The target was a ricin B lectin domain-containing protein from Blattodea.

Target sequence: MAFYIQSVDNGLYLDVRGENEAAGIDVIVYDFHGKKNQQWRYNNGMIFSKLNNLVIDVDSDNRIVMVEPSETSKQKWYFDDDFTIRNEDGLVLDVQKGSKKAGTQVIAFKKHGEPNQKFRIVPINKVK

Starting minibinder sequence: SLDEKVAHALLRFAGGGKLSDDDIEALYEMYEEEGDEARFIELMRQVFTEEQLPEKLEEIKRLIKEWKKRKGF

All structures and effects on binding described here were computed by a predictive model, and none was measured in the laboratory.

The first step changed binder alanine 14 to tryptophan, at a position in helix 1 where the methyl group rested against Tyr42 of the target. The edit was predicted to be strongly deleterious, and the starting sequence remained the working design. The variant could not be placed on the target with confidence, so its contacts were unknown. The indole probably needed far more room than this site offered.

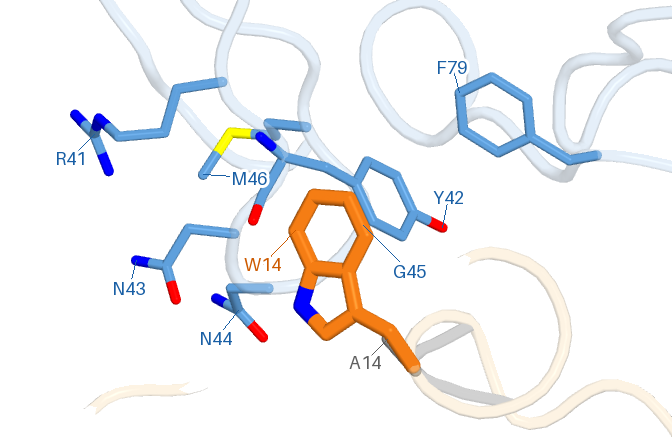
Alanine 14 to tryptophan, overlaid on the earlier pose near target Tyr42, Asn43, Asn44 and Phe79, with the old side chain in gray, the new in orange and target residues in blue. Here and below, any dashes link polar atoms that lie close in one sampled model; a bond that most other predictions lack is treated as absent in the text.

In helix 2 of the binder, the next step changed aspartate 23 to asparagine. The aspartate had made no consistent contact with the target. Predicted binding was improved, and the edit entered the working design. Asn23 formed a hydrogen bond to target Asp81, which also gained a hydrogen bond from binder Ser20 and packing from binder His8. Exchanging a carboxylate for an amide likely relieved repulsion from Asp81 while supplying a donor of almost identical shape.

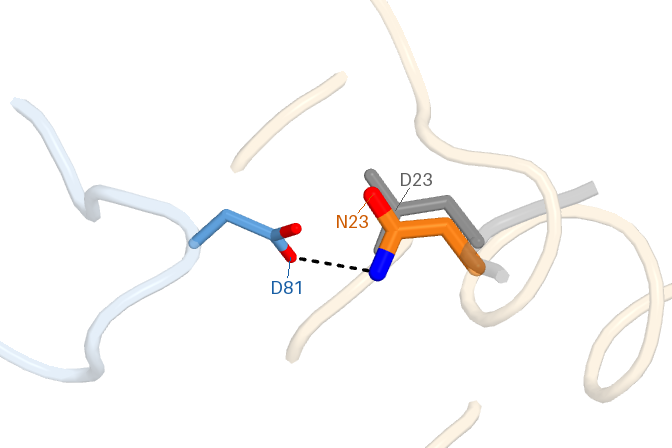
Aspartate 23 to asparagine, beside target Asp81.

The binder position facing target Tyr42 was then varied again, from alanine 14 to tyrosine. The modelled interface deteriorated, and alanine was retained. Tyr14 lay against target Tyr42, Asn43 and Asn44 and hydrogen-bonded to the Asn44 backbone, while binder Arg39 lost its hydrogen bond to target Asn125. Together with the tryptophan result, this suggested that accommodating a large ring here cost more than its contacts returned.

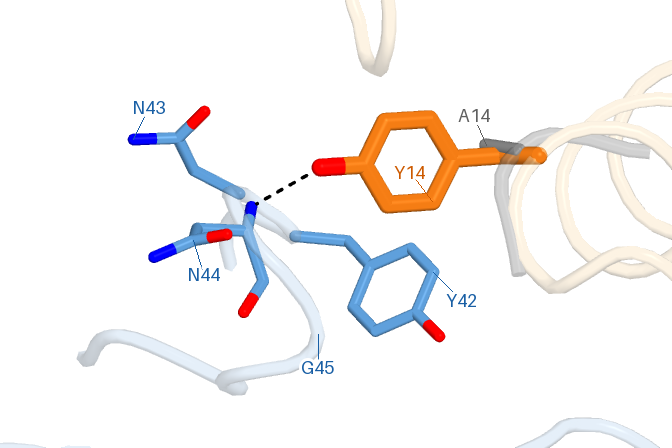
Alanine 14 to tyrosine, with target Tyr42, Asn43, Asn44 and Gly45.

Glutamine 46 to tyrosine altered a residue in binder helix 3 that packed against target Met1. This edit was predicted to be neutral and was not kept. The ring reached target Met1, Ala2, Phe3 and Pro123, with a hydrogen bond to the Ile124 backbone, but binder Glu4 lost contact with target Val122. The wider footprint brought no evident benefit, for reasons the contacts left unclear.

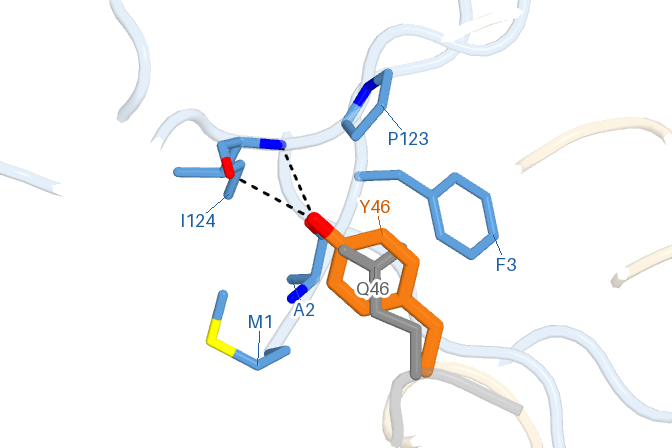
Glutamine 46 to tyrosine, with target Met1, Ala2, Phe3, Pro123 and Ile124.

The same neighbour of target Met1 was next changed from glutamine 46 to methionine. The edit was predicted to stabilize the complex and joined Asn23 in the working design. Binder Met46 touched target Met1 and Phe3, and binder Val47 came into contact with target Tyr42, although the hydrogen bond from binder Arg39 to target Asn125 disappeared. A flexible, nonpolar chain plausibly fitted this hydrophobic patch better than either a polar amide or a rigid ring.

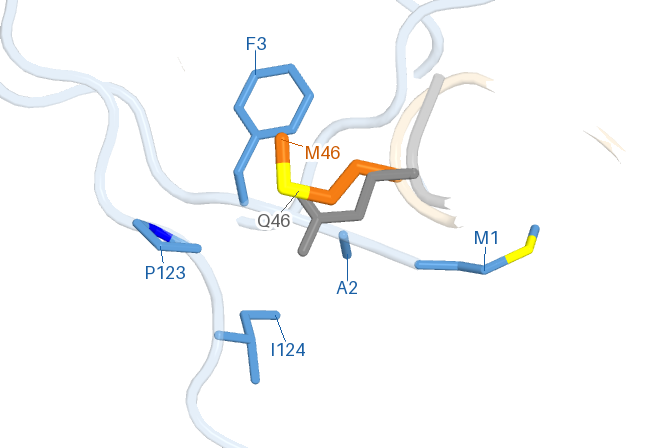
Glutamine 46 to methionine, near target Met1, Phe3 and Pro123.

Alanine 7 to leucine enlarged a side chain in binder helix 1 that sat against target Pro123. Predicted binding was essentially unchanged, so the working design kept alanine. Leu7 extended to target Phe3 and Ile121 as well as Pro123, and binder Met46 gained contact with target Ala2 and Pro123. These gains may have been offset as binder His8 parted from target Asp81 and binder Val47 from target Tyr42.

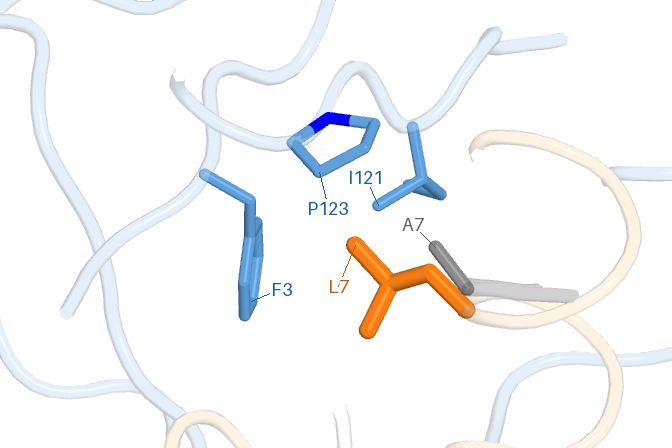
Alanine 7 to leucine, with target Phe3, Ile121 and Pro123.

Near the start of the same helix, glutamate 4 to phenylalanine replaced the binder's salt-bridge partner for target Arg120. Predicted binding was reduced, and the edit was discarded. Phe4 lay along target Arg120, Val122, Pro123 and Lys126. This packing apparently could not replace the charge pairing, as might be expected on a surface bordered by basic side chains.

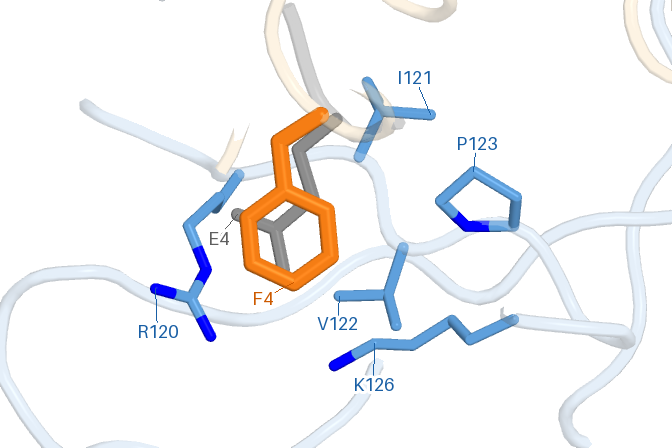
Glutamate 4 to phenylalanine, near target Arg120, Val122, Pro123 and Lys126.

One turn along, the following step changed histidine 8 to glutamate. The binder histidine had hydrogen-bonded to the backbone of target Asp80 and packed against Asp81 and Phe83. The modelled interface deteriorated sharply, and histidine stayed. Glu8 touched target Phe83 and Ile121 but lacked the backbone bond, and binder Asn23 lost its bond to target Asp81. A carboxylate cannot donate to a backbone carbonyl, and its charge was probably repelled by the target's neighbouring aspartates.

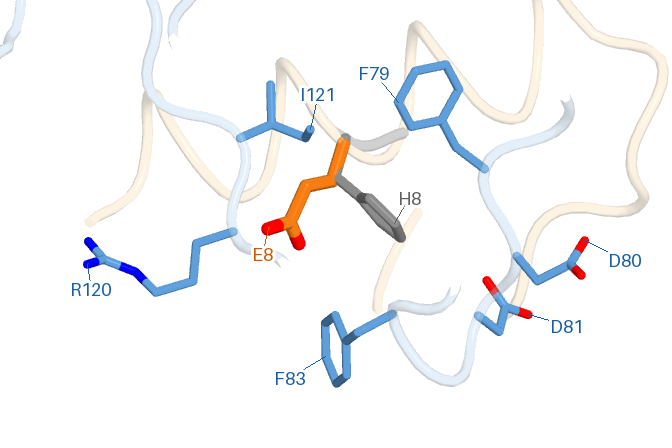
Histidine 8 to glutamate, near target Asp80, Asp81, Phe83 and Ile121.

Serine 20 to tryptophan affected the binder loop before helix 2, where the serine hydrogen-bonded to target Asp81. The edit was predicted to destabilize the complex and was set aside. Trp20 merely leaned on Asp81, and binder Asp22 now lay close to that like-charged residue. Both the missing hydrogen bond and the added repulsion could have contributed.

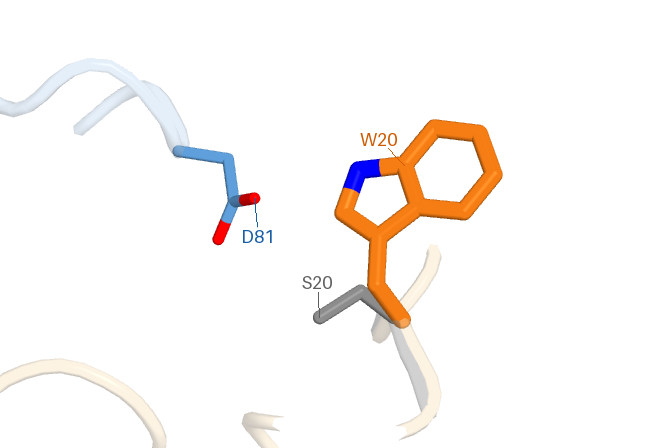
Serine 20 to tryptophan, beside target Asp81.

Asparagine 23 to glutamine lengthened another of the binder's hydrogen-bond partners for target Asp81. This was predicted to be deleterious, and Asn23 remained in the working design. Gln23 only grazed Asp81, and binder His8 no longer packed against that residue. Since both side chains end in an amide, the result pointed to geometry: the extra methylene probably carried the donor out of position.

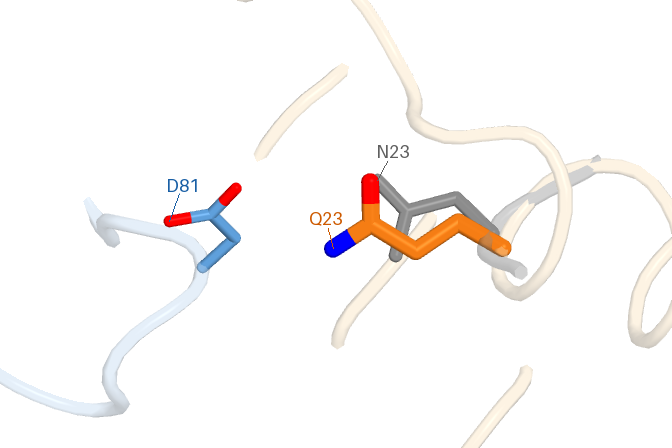
Asparagine 23 to glutamine, beside target Asp81.

The next edit, leucine 11 to phenylalanine, involved a residue of binder helix 1 nestled among target Phe3, Tyr42, Phe79 and Ile121. Predicted binding was reduced, so leucine was kept. Phe11 met the same residues, but its neighbours rearranged. Binder His8 traded its hydrogen bond to the target Asp80 backbone for one to Asp81, and binder Arg12 stopped packing against target Phe79 and formed a salt bridge with Asp80. Binder Ala7 reached target Ile121, while binder Ala14 left target Tyr42. The larger ring seemed to have disturbed the seating of the helix.

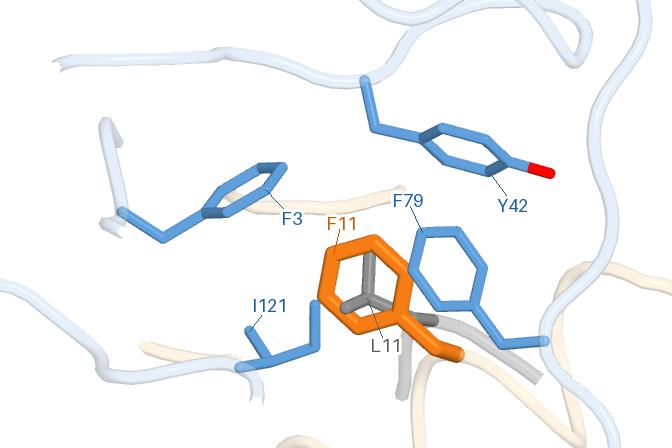
Leucine 11 to phenylalanine, among target Phe3, Tyr42, Phe79 and Ile121.

In binder helix 3, glutamate 42 to glutamine removed the charge from a residue that had no persistent target contact in the working design. The modelled interface was neither better nor worse, and the edit was not carried forward. Gln42 packed against target Met1, but neither this contact nor the original charge appeared to matter much.

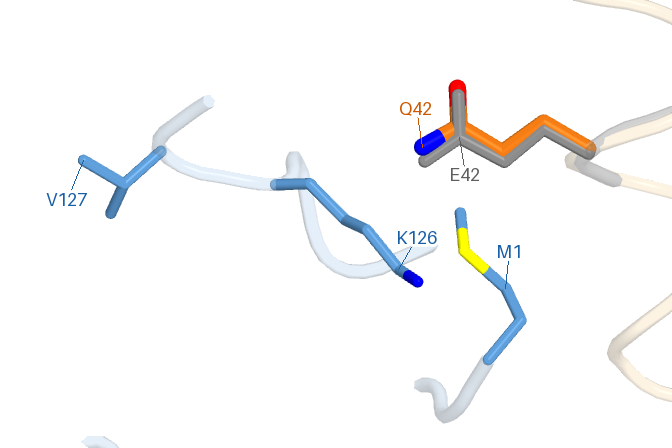
Glutamate 42 to glutamine, with target Met1, Lys126 and Val127.

Further along that helix, valine 47 to tyrosine replaced a compact binder side chain that touched target Tyr42. The edit was predicted to destabilize the complex severely and was rejected. Tyr47 contacted target Phe3 and Tyr42, and binder Met46 reached target Pro123. The contacts alone did not explain so large a penalty, although crowding by the ring was a reasonable possibility.

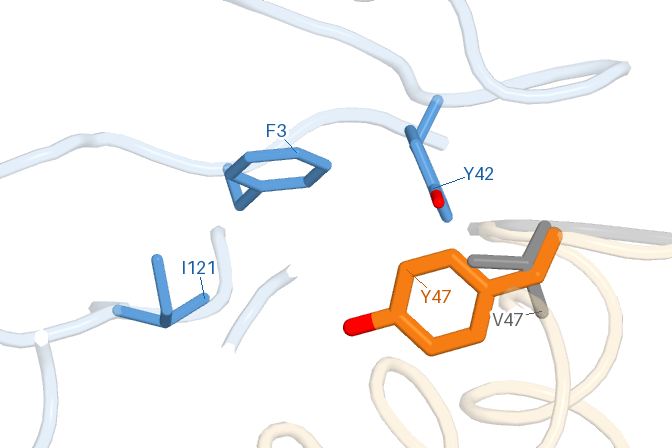
Valine 47 to tyrosine, with target Phe3, Tyr42 and Ile121.

Valine 47 to phenylalanine placed a ring without a hydroxyl at the same binder position beside target Tyr42. Predicted binding was greatly reduced, and valine again stayed. Phe47 packed against target Phe3 and no longer against Tyr42, while binder Met46 once more touched target Pro123. Because both aromatic variants fared poorly, ring bulk was a likelier cause than the tyrosine hydroxyl.

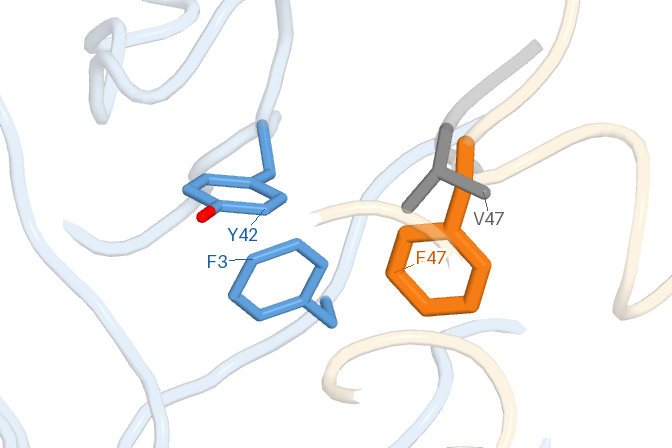
Valine 47 to phenylalanine, with target Phe3 and Tyr42.

Also in binder helix 3, arginine 39 to leucine changed a residue that by then rested against target Val127. The edit was predicted to be neutral, leaving the working design as it was. Leu39 made only a glancing contact with target Asn125, suggesting that the arginine's hold on the target's C-terminal segment had contributed little.

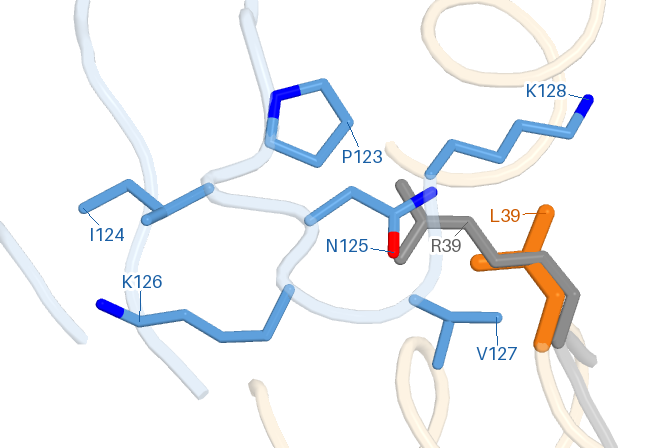
Arginine 39 to leucine, near target Asn125, Lys126 and Val127.

Glutamate 29 to lysine reversed a charge in binder helix 2, at a position without any regular target contact. Predicted binding was about the same, and glutamate was retained. Lys29 likewise found no lasting partner, and was presumably too distant from the target for its charge to matter.

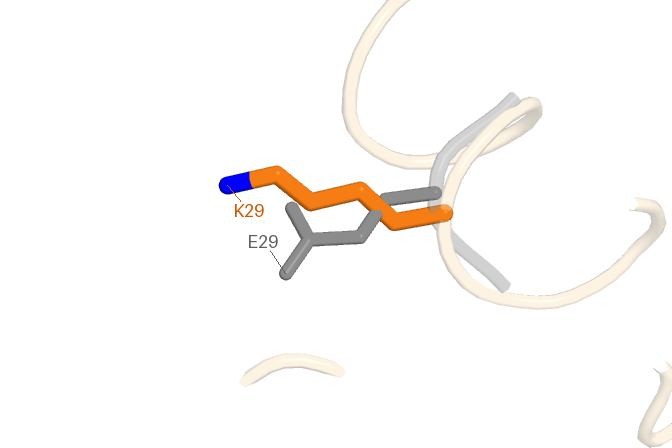
Glutamate 29 to lysine, with no target residue near enough to be drawn.

Glycine 17 to glutamine added a side chain in the binder loop after helix 1, where the glycine had not consistently touched the target. The modelled interface improved, and the edit was adopted. Gln17 packed against target Tyr78 and hydrogen-bonded to the Phe79 backbone and to Asp80. Packing was lost between binder His8 and target Asp81 and between binder Arg12 and target Asp80, but the long, neutral amide apparently more than compensated by reaching the target strand from the loop.

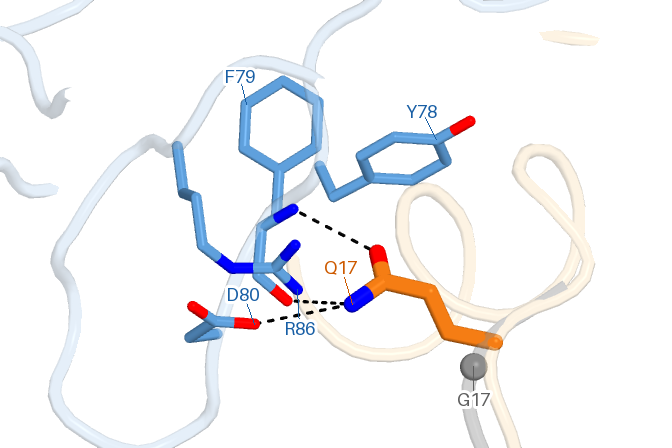
Glycine 17 to glutamine, with target Tyr78, Phe79, Asp80 and Arg86.

The best design of the series thus combined aspartate 23 to asparagine, glutamine 46 to methionine and glycine 17 to glutamine. Its predicted binding was greatly improved over that of the starting sequence, and its interface was modelled with confidence.

Final sequence: SLDEKVAHALLRFAGGQKLSDDNIEALYEMYEEEGDEARFIELMRMVFTEEQLPEKLEEIKRLIKEWKKRKGF

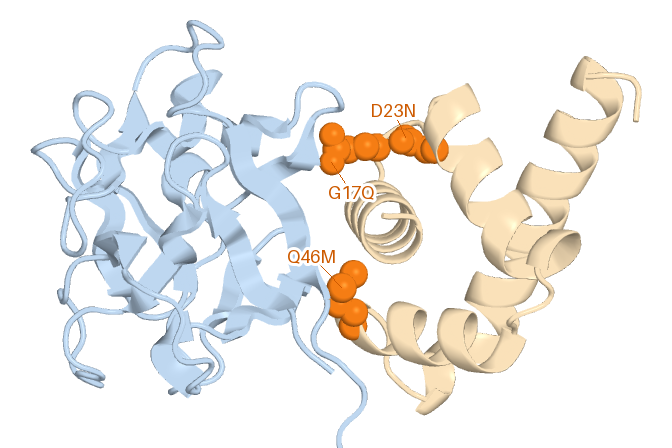
The whole final complex, with the target in pale blue, the binder in pale orange and the side chains that differ from the start as orange spheres.

Overall, the predictions favored closely fitting aliphatic side chains against the target's hydrophobic surface of Phe3, Tyr42, Phe79, Ile121 and Pro123. Binder Leu11 occupied its centre, flanked by a small Ala14 and a compact Val47 at target Tyr42, a flexible Met46 at target Phe3, and Ala7 and Leu43 at target Pro123. Position 7 also tolerated leucine. Aromatic rings were disfavored at binder positions 11, 14 and 47 and offered no advantage at 46, even where they added contacts.

Around target Tyr78 to Asp81, the predictions favored hydrogen-bond donors of suitable reach: histidine at binder position 8, glutamine at 17, serine at 20 and asparagine at 23. Binder Arg12, which was never varied, complemented these by bonding to the target's Phe79 backbone and pairing with Asp81. The modelled liabilities here were negative charge at binder positions 8 and 23, a longer amide at 23 and a bulky ring at 20. An acidic side chain was instead favored at binder position 4, opposite target Arg120, while the edits at binder positions 29, 39 and 42 made little predicted difference.